# An antibody Fv against a Burkholderia cupin

The target was the (S)-ureidoglycine aminohydrolase cupin domain-containing protein from Burkholderia.

Target sequence: MPAVLDISAITDALAPNGEPVQYRVPPAKLIAGDPLQTLTPGFTSPCGRFSTGIWESTPGRWHVAYTEAEYCEILEGTSVIADPEGNTKTVRAGDRFVIPPGFRGTWEVVERTRKIFVAYDEQPPA

Starting Fv, numbered sequentially along each chain: VH: EVQLVESGAEVKKPGSSVKVSCKASGDNFRNFILSWVRQAPGQGLEWMGGINIRYDTTNYAQKFQGRVTITADESTSTAYMELSSLRSEDTAVYYCARLTILKIPGEPSRFGLDVWGQGTTVTVSS VL: QSALTQPASVSGSLGQSVTISCTGSSSDPGKELYASWYQQHPGKAPNLMIYDTVRRIGVSNRFSGSKSGNTASLTISGLQAEDEADYYCSSFPSLTIGVFGGGTKLTVL

The two are predicted to dock like this:
Amino acid sequence: MPAVLDISAITDALAPNGEPVQYRVPPAKLIAGDPLQTLTPGFTSPCGRFSTGIWESTPGRWHVAYTEAEYCEILEGTSVIADPEGNTKTVRAGDRFVIPPGFRGTWEVVERTRKIFVAYDEQPPA
Amino acid sequence: EVQLVESGAEVKKPGSSVKVSCKASGDNFRNFILSWVRQAPGQGLEWMGGINIRYDTTNYAQKFQGRVTITADESTSTAYMELSSLRSEDTAVYYCARLTILKIPGEPSRFGLDVWGQGTTVTVSS
Amino acid sequence: QSALTQPASVSGSLGQSVTISCTGSSSDPGKELYASWYQQHPGKAPNLMIYDTVRRIGVSNRFSGSKSGNTASLTISGLQAEDEADYYCSSFPSLTIGVFGGGTKLTVL
């Protein structure tokens, strides 16, 4: 019987032991700053289509390309998401939104941002 | 914590078969995606095949196609790798290892074999 | 990504840095290599160090992953005696299909 899991504290066999990992944006995608990103993996389904976790980043701006639909809930900070045409969405603590699959643009962390994410990707590796 | 425990060492005659077991613990067995990787003495790591337990999906490296069979028994939480028509060049350490999926928001997922069995030495000699 | 090419060996002195490369067989400009890195000491199972450029927790920050196009690199700074090991890159085109590089023996002088 699988247990009901708490997103912020779970260990998942398909994720790195539930402990945070840290990384930086690849230079090819970096626009500004030197954002340090921390990811605490949650549950990831064995097909790879469904993932949850906690993500955070220090200030910076970089290119993003979402193959997945992603529900986001901002826990802390302020970020700006922009499309290639210059339309922006400013998000801050308490905001909840969806980034649709196929979105391409930029993510700018203005103030250190922490979010819950839930991702569904129709086209993961099989 | 996730662990993989393999069966003991084997000495086999050419032309016979070997079946190595890999008992998984620390998570729901159906969440495991496993690879089998071997290493001949003084040689590098060689990927043999993989299984996604939940979907009973298997794939084999072309070199081993027709000689290797990977199976799983949910009732004992154990995966198996059987290699037939053994030759002296099949003398190696055989590992099972768990594939983990690291979902990074707005990026392709990353993969890695994060938990390894202790290895099973198979010696093929006449 | 049907093959990954690594140098057979690299060496460095204590306290210096070395870089180990891992090159995929694809020359397609839009195909980036996503490789993971493993350290293996004699007689032991391989140990996952890095998912592409993301360091596994508990791995010293002396180890860093980077990439450019079809080439991934593992850089080890401040070399210590215990870093002497074999290093492998691998990639997974799918959840049940993988490939390993040939491995690189690091000698610490």

Every structure and binding outcome here came from computation, not from measurement.

## CDR-H3 and the contacts around target P46

The first mutant was VH I33→D + VH P105→S. The isoleucine, in CDR-H1, had rested on target P46, and the proline, in CDR-H3, against target W55, K115 and F117. This was a poorer predicted binder than the starting design. The Fv shifted, VH D33 found no lasting partner, and VH S105 hydrogen-bonded to target K115. Giving up nonpolar packing for polar side chains was the likely cost, though either replacement could have been responsible.

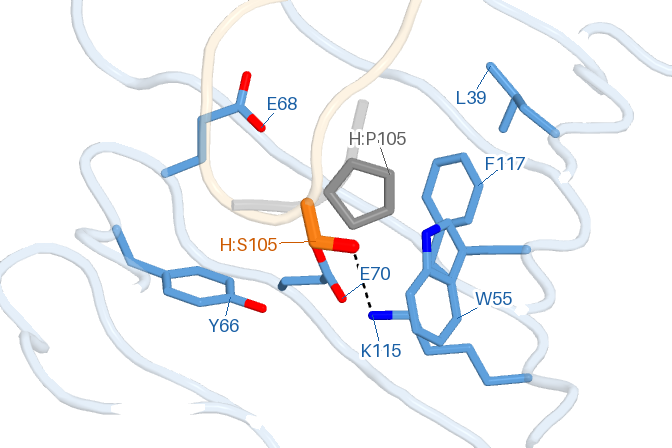
VH P105→S, with the old side chain gray, the new one orange, and target residues including W55, K115 and F117 blue. Only one of the repeated predictions is pictured each time, with dashes for its possible hydrogen bonds; the discussion ignores those that don't recur across predictions.

VH G106→S changed a CDR-H3 glycine whose backbone hydrogen-bonded to target E68. The result was a better predicted binder and became the best design so far. Serine kept that bond and added packing against target V64 and Y66, although VH P105 lost touch with target K115. A small side chain apparently filled space that glycine had left empty.

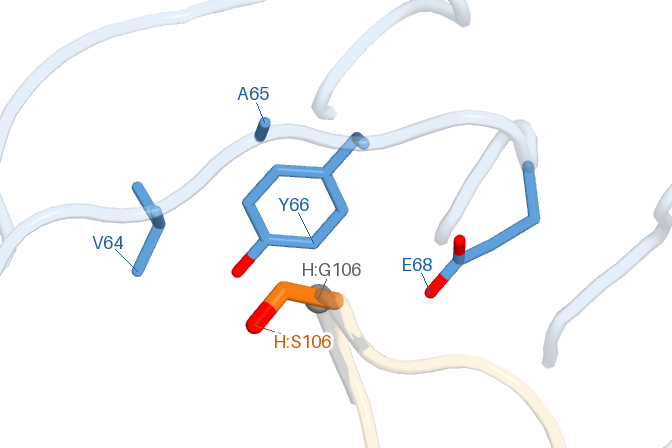
VH G106→S beside target V64, Y66 and E68.

On that background, VH I33→L altered a CDR-H1 residue that now only grazed target P46. Predicted binding was about the same, and isoleucine stayed. Leucine grazed the same proline, while VH K103 gained contact with target A119. So marginal a contact probably did little to distinguish the two isomers.

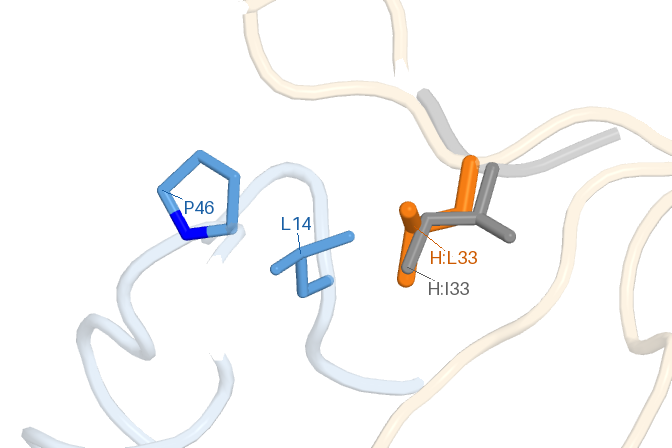
VH I33→L near target L14 and P46.

VL L95→D put a carboxylate where a CDR-L3 leucine had lain against target C47. It made a much poorer predicted binder. The Fv moved, leaving the aspartate just brushing target P124 and P125, and VH N52, R54 and Y55 all let go of target P46. The leucine may have been a hydrophobic prop that also held CDR-H2 on this target loop.

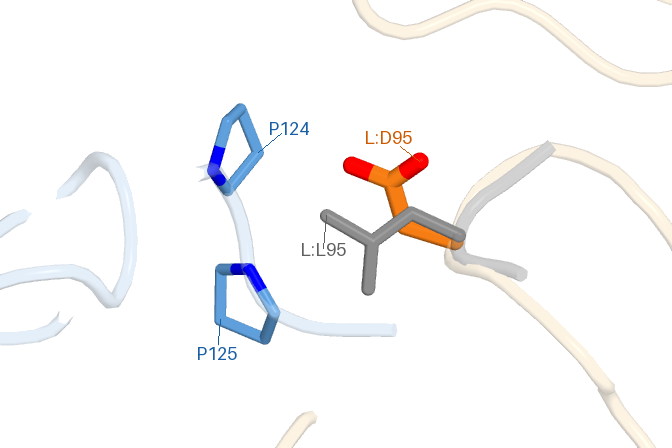
VL L95→D near target P124 and P125, with the old binder superimposed on the new pose.

Next came VH I101→P + VH E107→M, both in CDR-H3. The isoleucine had contacted target T44, and the glutamate had formed a salt bridge with target K29. The pair gave a poorer predicted binder than the best design so far. In a shifted pose, proline touched target T44, P46 and G48, but methionine hardly reached target E68 and CDR-H2 lost target P46. New contacts, including a salt bridge from VH K103 to target D121, apparently did not repay the lost ones.

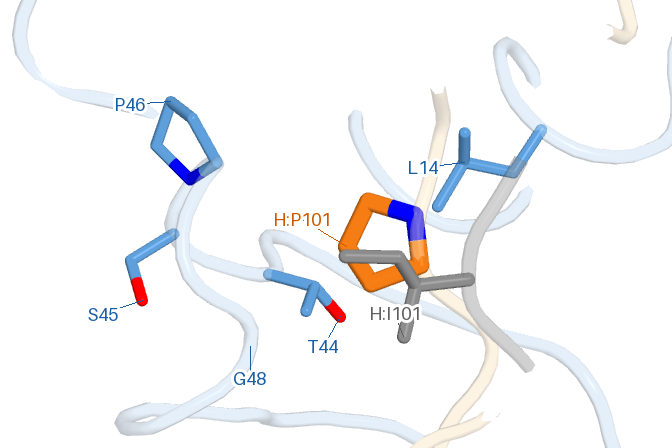
VH I101→P alongside target T44, P46 and G48.

## Along CDR-H3

VH R98→I + VH S106→K + VL L95→M changed three separate contacts. The arginine, at the base of CDR-H3, had lain against target A13 and bonded to its backbone; the serine had met target V64, Y66 and E68, and the leucine target C47. This mutant was a far poorer predicted binder. It could not be placed reliably on the target, so there were no contacts to explain why. Lysine may have crowded the serine's site, but its effect was not isolated.

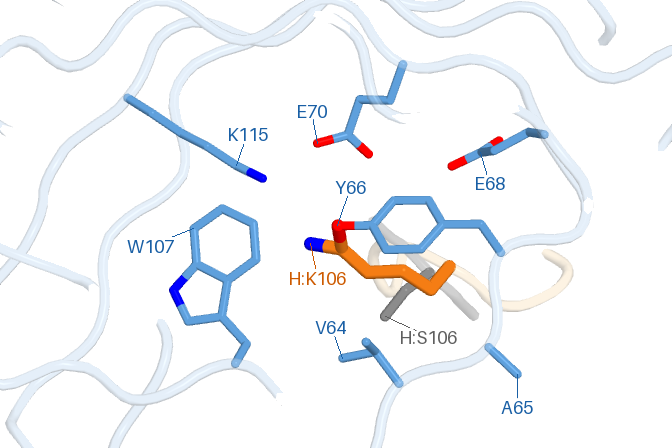
VH S106→K with target V64, Y66, E68 and E70.

VH I101→A trimmed the side chain that sat on target T44 to a methyl group. A much poorer predicted binder resulted. Alanine made no persistent contact, and VH R98 lost its bond to target A13, although VH K103 gained a salt bridge to target D121. Isoleucine's bulk probably helped seat this stretch of the loop.

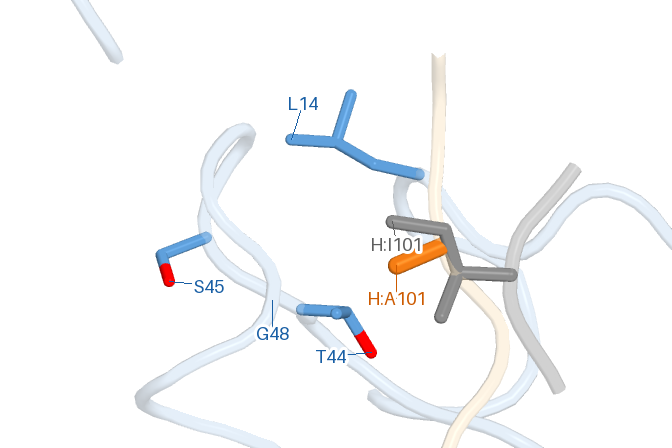
VH I101→A near target T44, S45 and G48.

VH S106→P replaced the serine that touched target V64 and Y66 and bonded through its backbone to target E68. The mutant was a far poorer predicted binder. Proline lay against target A65 and Y66, but the hydrogen bond was gone, as was the packing of VH K103 on target E68 and VH P105 on target W55. Proline has no amide hydrogen to donate, and its ring may also have distorted the loop.

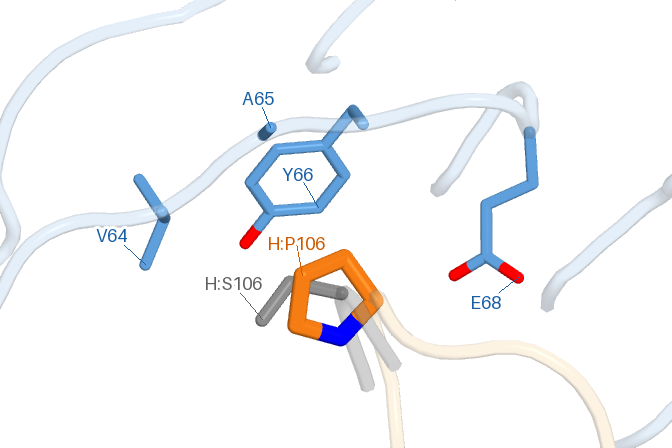
VH S106→P beside target A65, Y66 and E68.

VH S106→L + VL S94→I exchanged two serines for larger hydrophobic residues. The first had engaged target V64, Y66 and E68; the second, in CDR-L3, had shared a main-chain hydrogen bond with target A126. Together they produced a much poorer predicted binder, with no trustworthy model of the complex. Limited room at VH 106 would fit, but the VL replacement could also have been to blame.

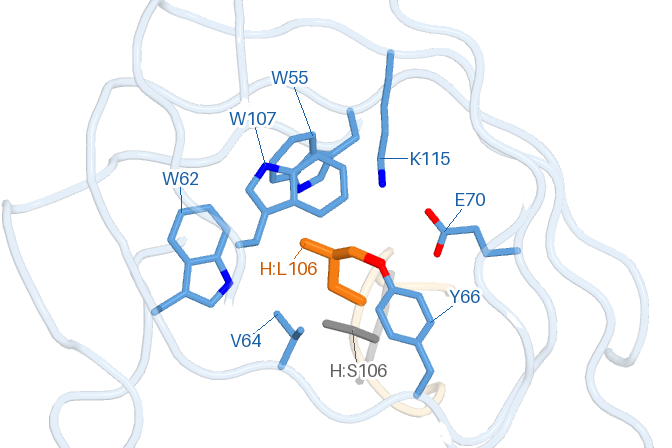
VH S106→L among target W55, V64, Y66 and W107.

VH K103→V removed a lysine that ran along target S51 and E68 and formed a salt bridge with the latter. This too was a far poorer predicted binder, leaving the VH G106→S mutant as the best design so far. Valine reached only target S51, and VH N31 lost target P46. The site seemed to need lysine's length, its positive charge, or both.

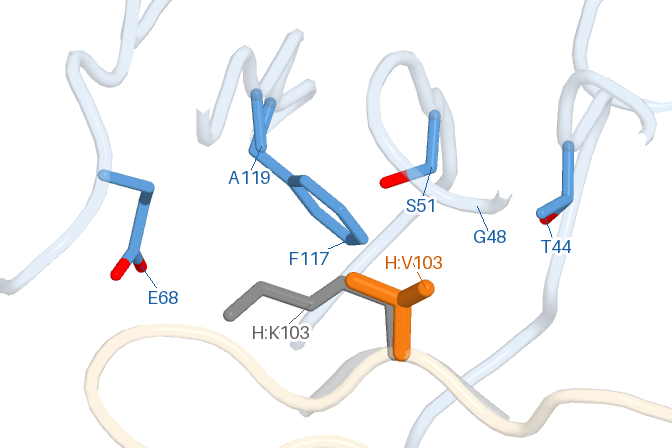
VH K103→V with target S51, E68 and A119.

## CDR-H3 and its neighbouring loops

In VH R54→Y + VH L102→I, the CDR-H2 arginine had leaned on target P46, and the CDR-H3 leucine on target V21, L39 and P41. The combination was a better predicted binder, and both replacements were carried forward. Tyrosine stayed on target P46, while isoleucine kept only target P41. VH K103 picked up target A119, VH P105 target E70, and the framework residue VL Y51 target V21, though VH R98 lost its bond to target A13. Aromatic rings stack well on proline, but a resettling of CDR-H3 could equally have explained the gain.

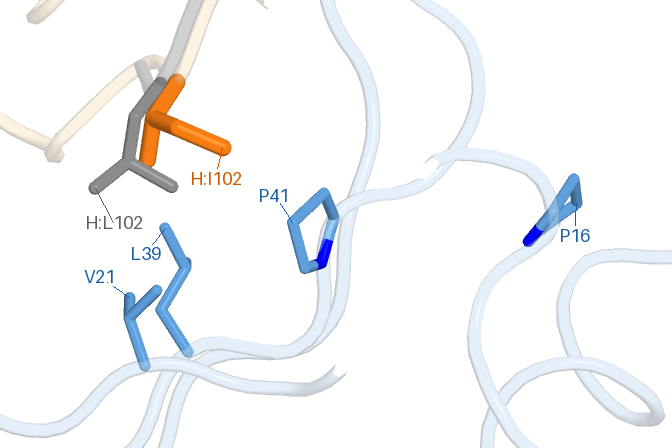
VH L102→I near target V21, L39 and P41.

VH I104→L + VH F111→L + VL F92→M followed. In CDR-H3, the isoleucine had contacted target Y23 and the phenylalanine target P125; the CDR-L3 phenylalanine had no regular target partner. This mutant, a better predicted binder, took over as the best design so far. VH L104 remained on target Y23, VH L111 skimmed target P125 and A126, and VL M92 just reached target A126. VH E107 also gained packing on target P26. The loops may have fitted more comfortably, but the contacts singled out no one replacement.

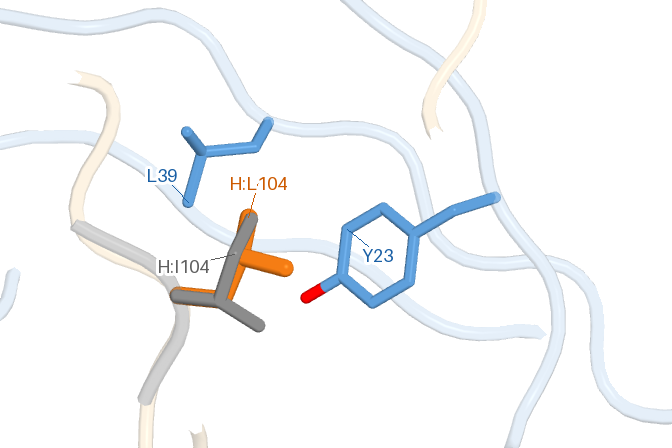
VH I104→L beside target Y23 and L39.

VH K103→T + VL M92→W changed the lysine that spanned target S51, E68 and A119, along with the methionine that brushed target A126. The outcome was a poorer predicted binder. Threonine hydrogen-bonded to target S51 but could not replace the salt bridge to target E68. Tryptophan still only brushed target A126, and VH I102 came off target P41. As with valine, losing the charge pair was a plausible cause, although tryptophan may have contributed.

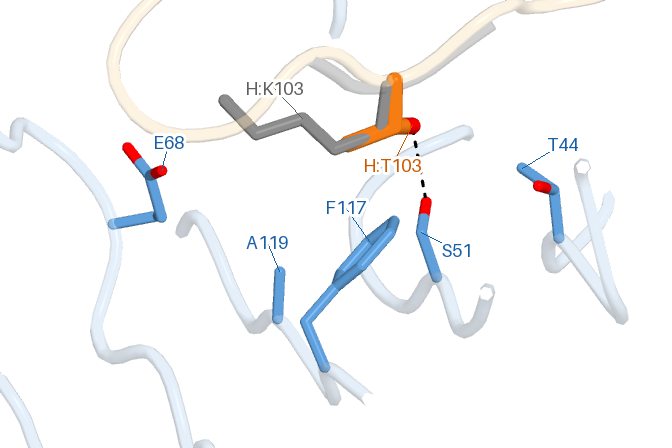
VH K103→T with target S51, E68 and A119.

## CDR-L2 and CDR-H3

VL R55→S shortened a CDR-L2 arginine that hydrogen-bonded to target Q22 through both main chain and side chain. It was neither a better nor a poorer predicted binder, and was not kept. Serine preserved only the main-chain bond, suggesting that the arginine side chain added little.

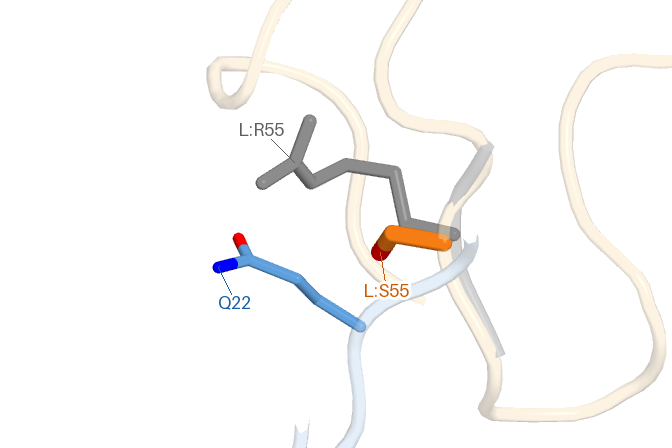
VL R55→S next to target Q22.

VH S106→G took away the side chain lying against target V64 and Y66, at the residue whose backbone bonded to target E68. Going back to glycine gave a poorer predicted binder. The backbone bond survived, but the packing vanished, and VH E107 lost target P26. Serine's advantage thus seemed to lie in its side-chain fit, even after the surrounding loop had changed.

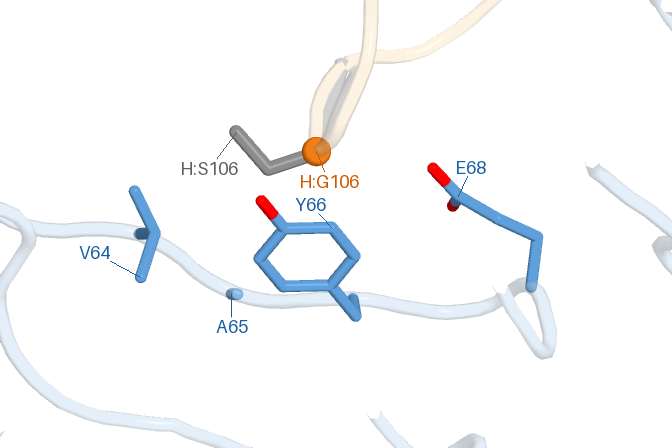
VH S106→G beside target V64, Y66 and E68.

VL R56→S replaced a CDR-L2 arginine that lay against target E19 in a salt bridge. The mutant was a comparable predicted binder, so arginine remained. Serine hydrogen-bonded to the same glutamate, while VL Y51 lost target V21. A neutral polar partner appeared sufficient for this carboxylate.

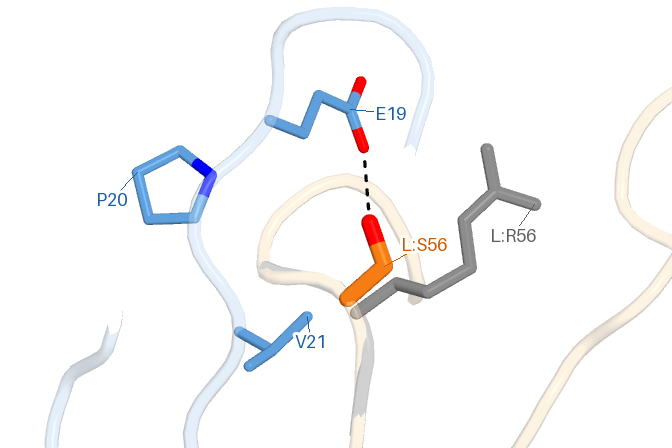
VL R56→S near target E19, P20 and V21.

VH I101→R introduced a long, charged side chain where isoleucine had rested on target T44. It yielded a poorer predicted binder. Arginine instead touched target G48 and bonded to the backbone of target P125, while VH N52 lost its bond to target P46 and VL L95 left target C47. As with alanine, giving up the compact contact with target T44 probably mattered.

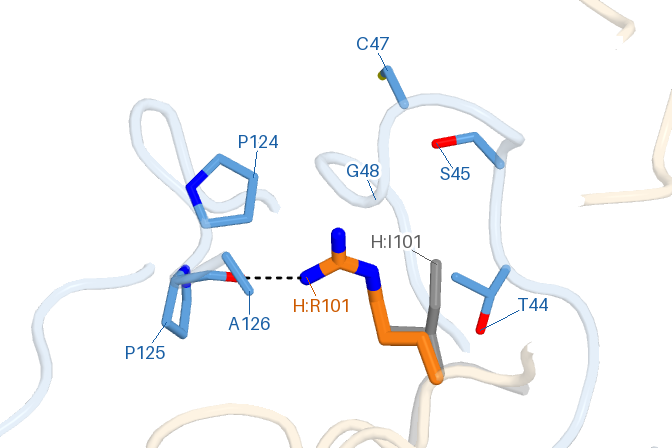
VH I101→R with target T44, G48 and P125.

## The whole interface

The best design overall carried VH R54→Y + VH L102→I + VH I104→L + VH G106→S + VH F111→L + VL F92→M. It was a far better predicted binder than the starting Fv, with a confidently modelled interface.

Final sequence: VH: EVQLVESGAEVKKPGSSVKVSCKASGDNFRNFILSWVRQAPGQGLEWMGGINIYYDTTNYAQKFQGRVTITADESTSTAYMELSSLRSEDTAVYYCARLTIIKLPSEPSRLGLDVWGQGTTVTVSS VL: QSALTQPASVSGSLGQSVTISCTGSSSDPGKELYASWYQQHPGKAPNLMIYDTVRRIGVSNRFSGSKSGNTASLTISGLQAEDEADYYCSSMPSLTIGVFGGGTKLTVL

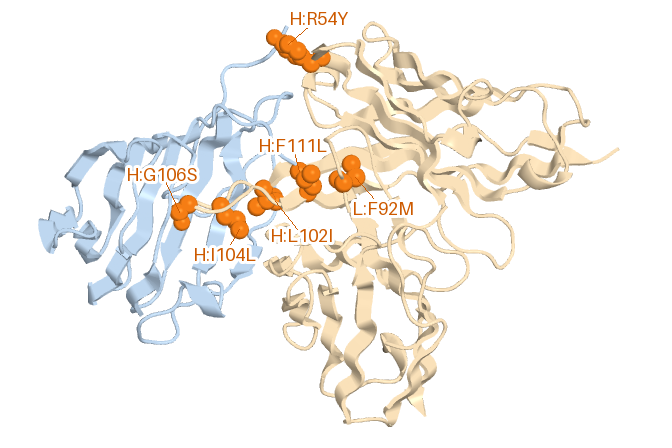
The final complex, with the target pale blue, the Fv pale orange, and side chains that differ from the start as orange spheres.

The predictions favored a closely fitted CDR-H3. The clearest preferences were for a branched hydrophobic residue at VH 101 against target T44, lysine at VH 103 to reach target E68, and serine at VH 106, touching target V64 and Y66 while keeping its backbone bond. Around these, the best design had aliphatic residues at VH 102 and 104 on target P41 and Y23, proline at VH 105 against target W55 and F117, and glutamate at VH 107 paired with target K29, though those positions were only varied in combination.

On one flank, the favored arrangement held target P46 and C47 with VH N52, Y54 and Y55 and a hydrophobic VL 95. On the other, CDR-L2 lay along target E19 to Y23, partly through main-chain bonds, and tolerated serine at either VL 55 or VL 56. The predictions argued against aspartate at VL 95, alanine or arginine at VH 101, short neutral residues at VH 103, and glycine or proline at VH 106. Bulky residues at VH 106 were also suspect, although never tested alone.